# Reshaping a nanobody interface with a bacterial GTP-binding protein

The target, a GTP-binding protein from Gammaproteobacteria: MRYTRNMVTGASTANLAIILIDARNGVVEQTIRHSYLVSLLGIKHIVVCINKMDMVDYSGDVYHSIIDKYRVLAQQLKLQDVTYIPVSALK

The starting nanobody: QVQLVESGGGLVQAGGSLRLSCAASGSISNFLGVGWYRQAPGKQRELVATIFSVGIIYYADSVKGRFTISRDNAKNTVYLQMNSLKPEDTAVYYCRHYAPRGLKSESYWGQGTQVTVSS

The two are predicted to dock like this:
């Protein structure tokens, strides 16, 4: 099992959660578990950081494939406000 | 359905500038991001610059500092300002848009515009 550091930190106090997704791995079971917990906590604003985009050469296909999968999950969990941000470790 | 038309290519001397345009028809207000790609003869298509939907911009190292990508939402148009052009920038330049279709993202390519940089 690979751990992506999952931090509900700093910005979670106003009904905000940050979900980290490693662009190389995409939406994995850990992502689903953390999103489910966010839903159970009634958190209404989610930022999905698609991390390590430098490791996939900022591929739009990779980025949007991950977003497409997360949208299905978000719809099933009834998450209301989801924003996607591409990030990298060096930025 | 989104249709993309690139323009602004041509022949230019090294050190010169060109501004490429990518005009989109259809549902551009719904798109998720846009990028410029280029393909030189005998080479694979490579990413040059992209604007993600939240406004975050990436440039390939080979063009960073020389090229600027920008977007004019009122005209449904994305631009690539290319300064300090080098012969190595010679290629067909394509724009690519991502747009939602239901829960999926679809991508669309333009026809390409030739950029030729003479020494």

The site spans a helical stretch of the target from G60 to Q75, a loop carrying Y58 and a strand carrying P86. The nanobody's CDR2 covers the loop and strand, while CDR1 and CDR3 face the helix. Numbering is sequential along each chain rather than by an antibody scheme, and residues are the binder's unless labelled as the target's.

All structures and outcomes here are computed, not measured. Each variant is built on and compared with the template, the best design so far.

## CDR2 and the target's loop and strand

The V54T + Y58L variant (V54->T + Y58->L) is predicted to perform worse than the template. In the starting design, V54 grazes the strand around target Y84, and binder Y58 rests against target Y58. The variant has no reliable pose, so losing that aromatic pairing is only a possible explanation.

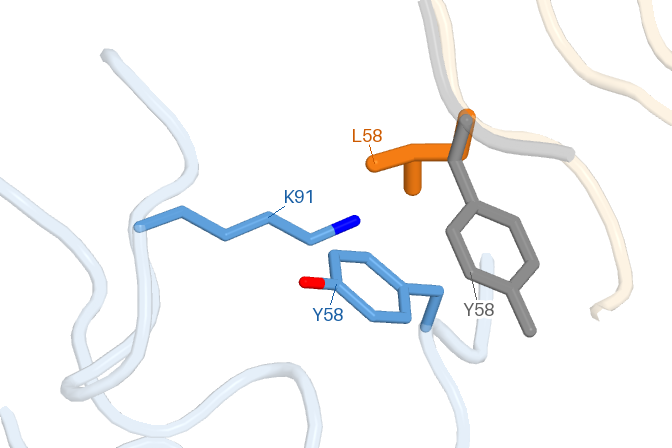
Y58->L laid onto the template's pose near target Y58 and K91, with the old side chain gray, the new one orange and target residues blue. Here and below, any dashes link polar atoms that lie close in one sampled model; a bond that most other predictions lack is treated as absent in the text.

With I56->V + P100->Q, the complex is expected to form more readily. The smaller V56 still lies against target P86. In CDR3, where proline made no steady contact, Q100 packs against target R71 and hydrogen-bonds to it. L103 gains a backbone hydrogen bond to the same arginine, while F52 loses contact with target Y58. Engaging the arginine may help, but neither mutation is tested alone. Both enter the template.

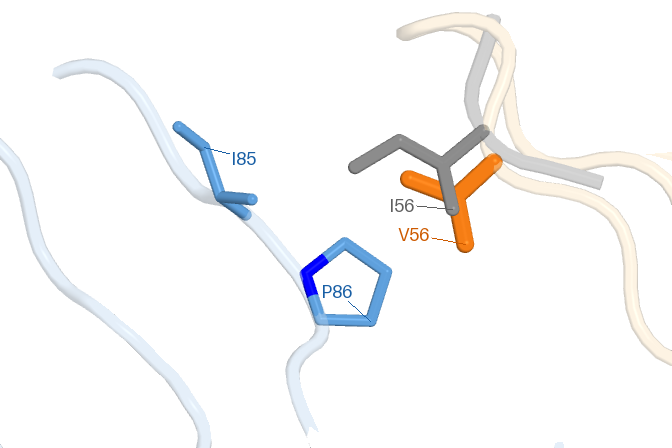
I56->V beside target I85 and P86.

## Around target H64

The binder with G33->Q should, by prediction, bind more avidly than the template. Glycine at this CDR1 position has no side chain to offer, whereas glutamine's amide reaches target H64 and hydrogen-bonds to it. S105 also gains a hydrogen bond to that histidine. This lone mutation probably works by supplying polar partners for the imidazole ring, and it is carried forward.

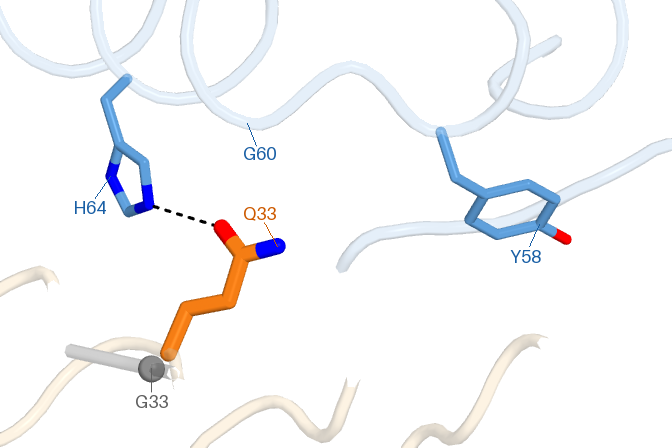
G33->Q with target Y58, G60 and H64.

Y58->W + S105->K is predicted to perform far worse, and yields no dependable pose. The template's small S105 fits against target H64 and hydrogen-bonds to target H64, D68 and R71. Lysine may be too long here and would put positive charge near the arginine, though the bulkier ring at 58 could also be responsible.

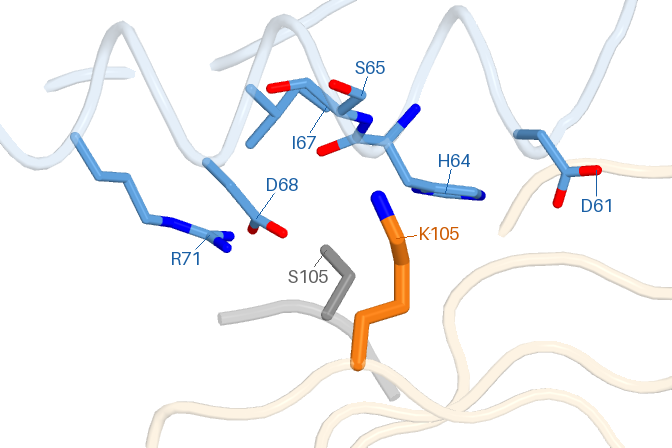
S105->K among target D61, H64, S65, I67, D68 and R71.

If the binder undergoes L32->I + K104->Y, the modelled complex forms more readily. I32 keeps leucine's contact with target H64. K104 only brushed target D68 and R71, whereas Y104 lies against target D68 and V72, plausibly because a broad ring covers the helix better than a flexible lysine. F52 regains target Y58, and S105 loses its side-chain hydrogen bond to target D68. The pair shares the credit and joins the template.

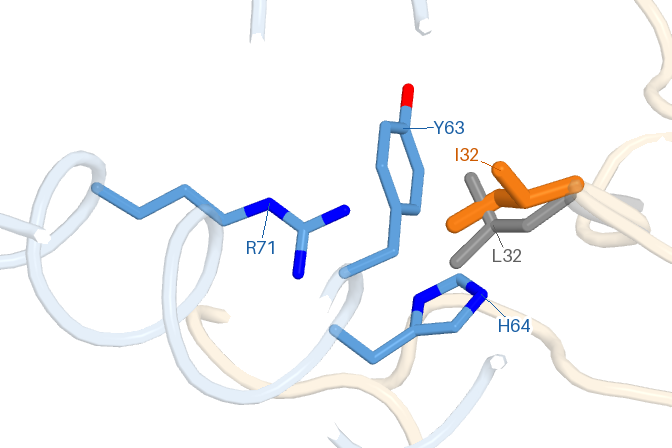
L32->I near target Y63, H64 and R71.

## The flanks at target Y58 and R71

The binder with Y58->H + Q100->P is expected to bind about as avidly as the template, which stays unchanged. Histidine keeps a ring against target Y58 but gives up tyrosine's contact with target D57. Q100, which in this template simply packs against target R71, reverts to a proline that hardly reaches it. Glutamine therefore seems dispensable, at least in this combination.

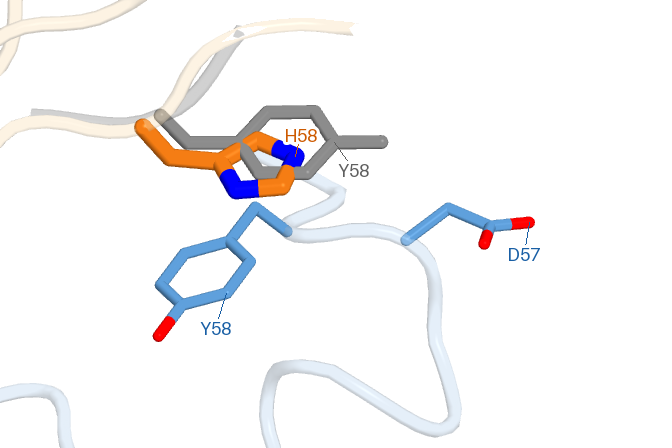
Y58->H beside target D57 and Y58.

Against the target, Q33->H + L103->W performs far worse in the prediction. H33 retains the hydrogen bond to target H64 and adds packing. In CDR3, L103 lies across target R71, V72 and Q75, while tryptophan loses the valine despite bonding to the arginine through its backbone. S105 trades its hydrogen bond to target R71 for one to target D68. The large indole may shift the loop, but H33 cannot be cleared.

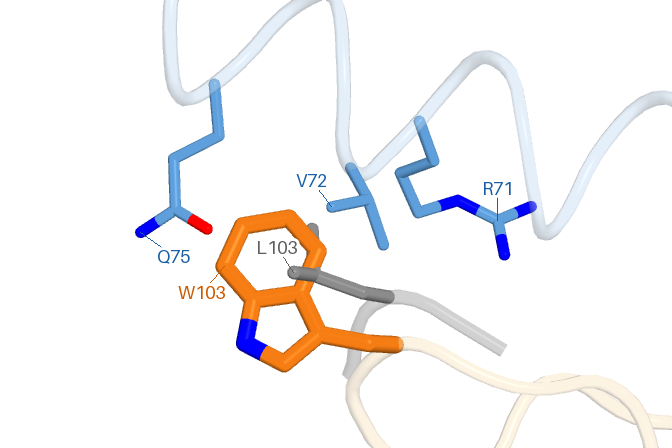
L103->W against target R71, V72 and Q75.

With F52->W alone, the complex is expected to form much less readily. This CDR2 phenylalanine sits among target Y58, Y63 and P86. Tryptophan keeps target Y63 and P86 but exchanges target Y58 for target M53. The hydrophobic patch apparently suits the smaller ring, so extra bulk need not mean a better fit.

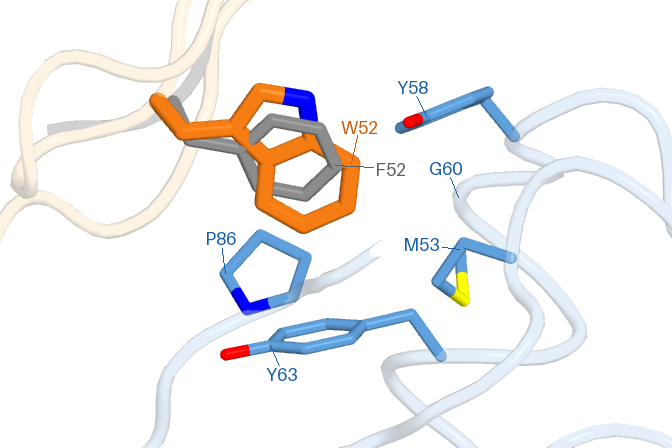
F52->W among target M53, Y58, G60, Y63 and P86.

The binder with A99->Y has about the same predicted affinity as the template and is not kept. Neither side chain steadily touches the target, so belonging to CDR3 does not guarantee a role in the interface.

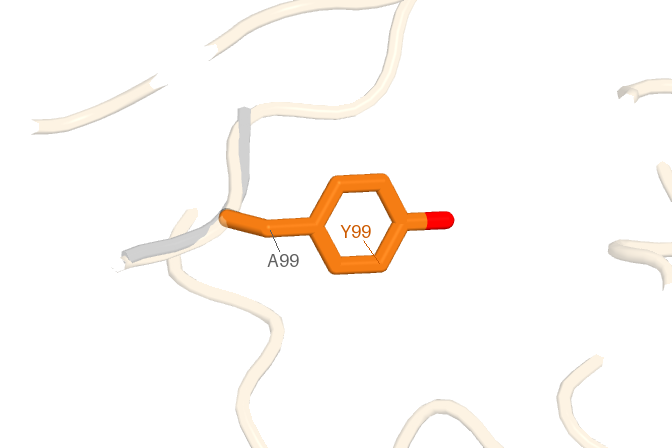
A99->Y, with no target residue close enough to draw.

The I32->Y + L103->P variant is predicted to perform far worse. Y32 still meets target H64. Proline, however, loses all of leucine's packing on target R71, V72 and Q75, making only a backbone hydrogen bond to the arginine. S105 gains a hydrogen bond to target D68 but loses those to target H64 and R71. Both replacements at 103 thus lose the valine contact, which suggests that leucine's shape matters, although each comes with another mutation.

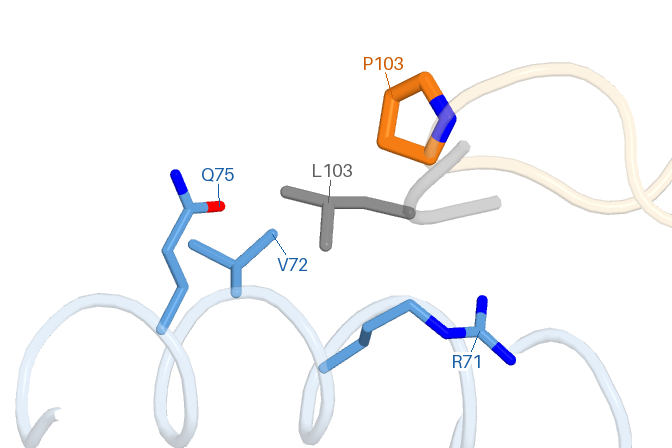
L103->P against target R71, V72 and Q75.

After T50->V + V54->T in CDR2, the modelled complex forms less readily. Position 50 loses its faint contact with target Y58, and T54 merely skims target Y84, I85 and P86. Elsewhere, F52 slips off target Y58 and S105 gains a hydrogen bond to target D68. Looser packing around the target tyrosine may contribute, but these small changes give no clear explanation.

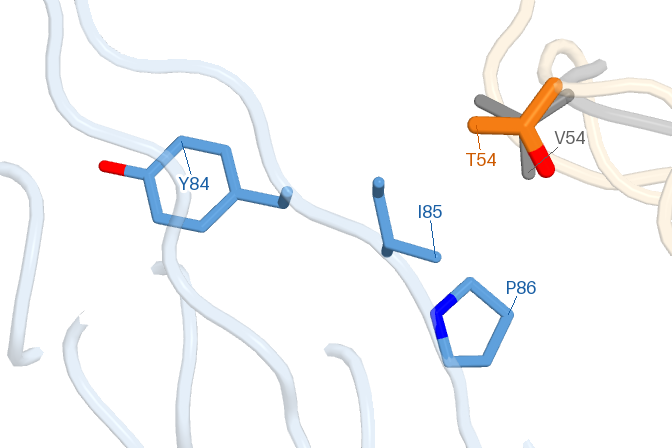
V54->T near target Y84, I85 and P86.

The binder with Y58->I + Q100->W is expected to bind far less avidly. I58 touches target Y58 but no longer target D57. W100 spreads over target I67, R71 and Y84, while I32 reaches target I67, G102's backbone bonds to target R71, and S105 bonds to target D68. Yet F52 leaves target Y58, and S105 loses its packing on target H64 and its bond to target R71. The new contacts may come at the expense of more useful ones.

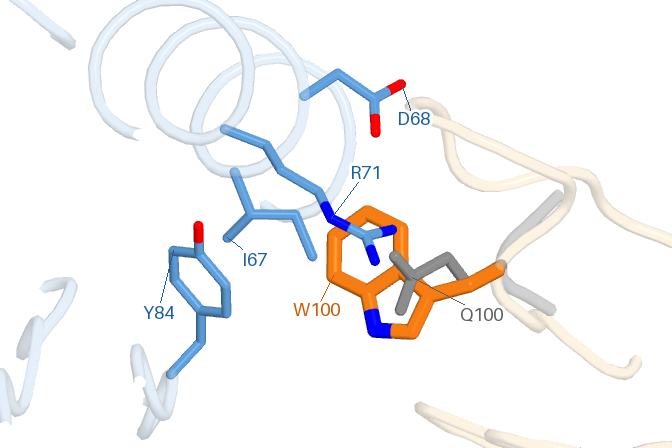
Q100->W among target I67, D68, R71 and Y84.

## CDR3 along the target helix

The Y98->L + Y104->F variant performs far worse in the prediction, with no trustworthy pose. The template's Y98 lies on target G60 and H64 and hydrogen-bonds to both the backbone and side chain of target D61. Leucine's side chain can form no such bonds. F104 keeps the ring that covered target D68 and V72, making it chemically the milder change.

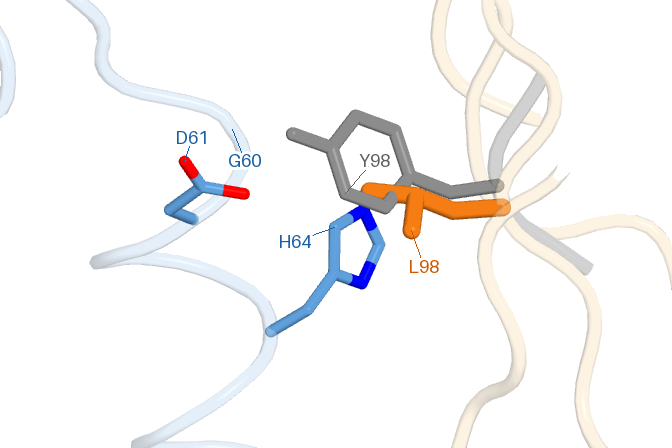
Y98->L beside target G60, D61 and H64.

With Y58->H + Q100->E, the complex is expected to form about as readily, and the template stands. H58 again rests on target Y58. E100 keeps the packing on target R71 and adds a salt bridge, yet does about as well as proline did alongside H58. Exposed charge pairs often yield little because both partners must shed water, which may apply here.

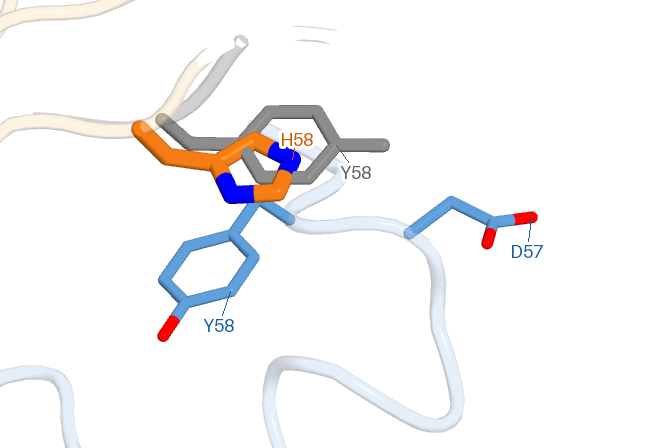
Y58->H next to target D57 and Y58.

The binder with T50->A + Y98->R is predicted to bind far less avidly, and finds no reliable pose. T50 had only grazed target Y58. Arginine might seem a match for acidic target D61, but R96 already pairs with that residue, and a flexible chain probably cannot replace a flat ring over target G60 and H64.

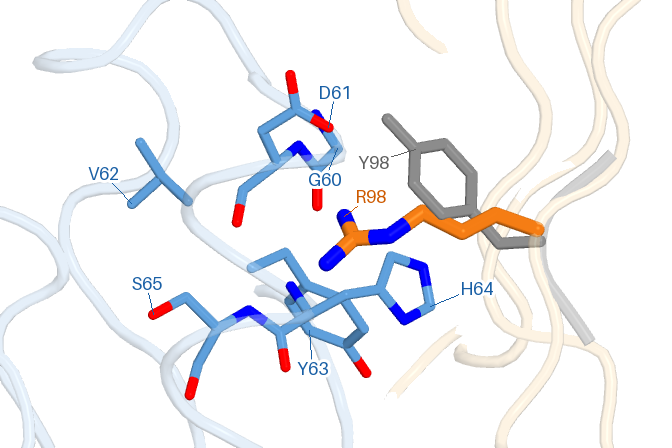
Y98->R laid onto the template's pose beside target G60 through S65.

On its own, Y98->L is predicted to perform far worse, again without a settled pose. This isolates the position: the mutation is damaging enough without Y104->F. Losing the ring, its hydroxyl bonds to target D61, or both is the likely cause.

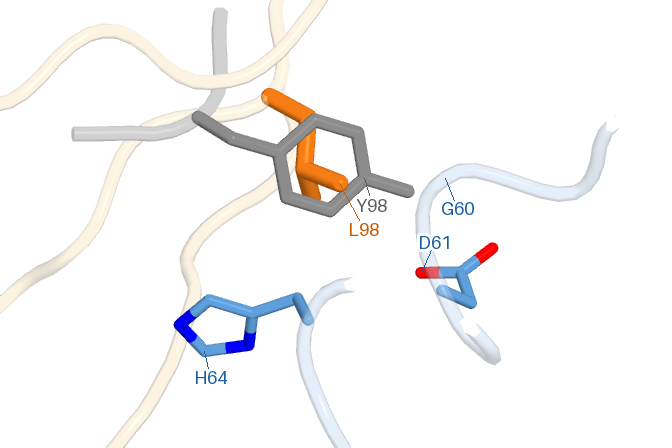
Y98->L with target G60, D61 and H64.

If the binder undergoes I32->Q + Y98->Q, its complex is expected to form much less readily, and no credible pose emerges. Both mutations remove residues that pack on target H64. Glutamine can hydrogen-bond but lacks tyrosine's ring and reach, so polarity alone appears insufficient at 98, though Q32 may contribute.

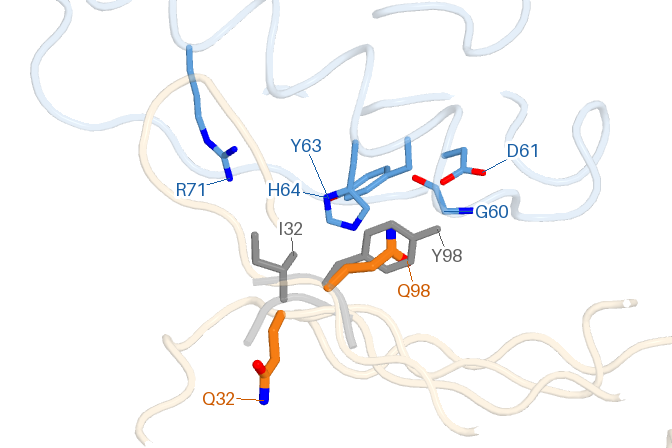
Y98->Q and I32->Q laid onto the template's pose near target G60, D61, Y63, H64 and R71.

## The assembled interface

The best design carries L32->I + G33->Q + I56->V + P100->Q + K104->Y. It is predicted to bind far better than the starting nanobody, with moderate confidence in its interface.

Its sequence: QVQLVESGGGLVQAGGSLRLSCAASGSISNFIQVGWYRQAPGKQRELVATIFSVGVIYYADSVKGRFTISRDNAKNTVYLQMNSLKPEDTAVYYCRHYAQRGLYSESYWGQGTQVTVSS

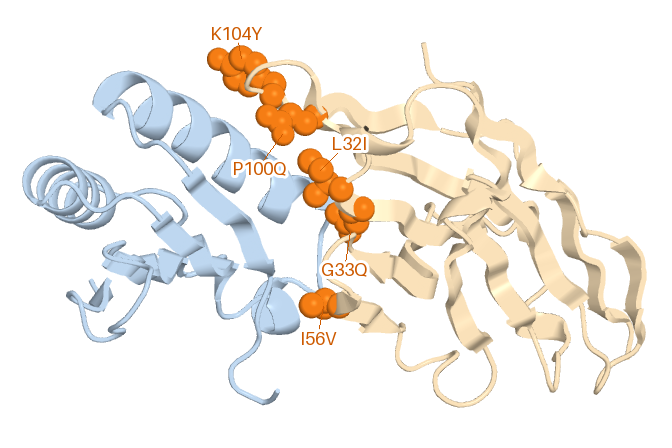
The whole final complex, with the target pale blue, the binder pale orange and side chains that differ from the start as orange spheres.

At the centre, the predictions favor tyrosine at 98, lying over target G60 and H64 and bonding to target D61, beside the R96 salt bridge. Target H64 suits hydrophobic packing from I32 together with hydrogen bonds from Q33 and a small S105, which also reaches target R71. Farther along the helix, the favored design covers target V72 with L103 and Y104.

On the CDR2 side, the predictions favor phenylalanine at 52, a small hydrophobic residue at 56 against target P86, and tyrosine or histidine at 58 against target Y58. Position 99 accepts alanine or tyrosine, and position 100 tolerates glutamine, proline or glutamate in the combinations tried.

The clearest changes to avoid are replacing Y98 and enlarging F52 to tryptophan. Paired mutations also caution against tryptophan at 58, 100 or 103, aliphatic residues at 58, threonine at 54, proline at 103 and lysine at 105.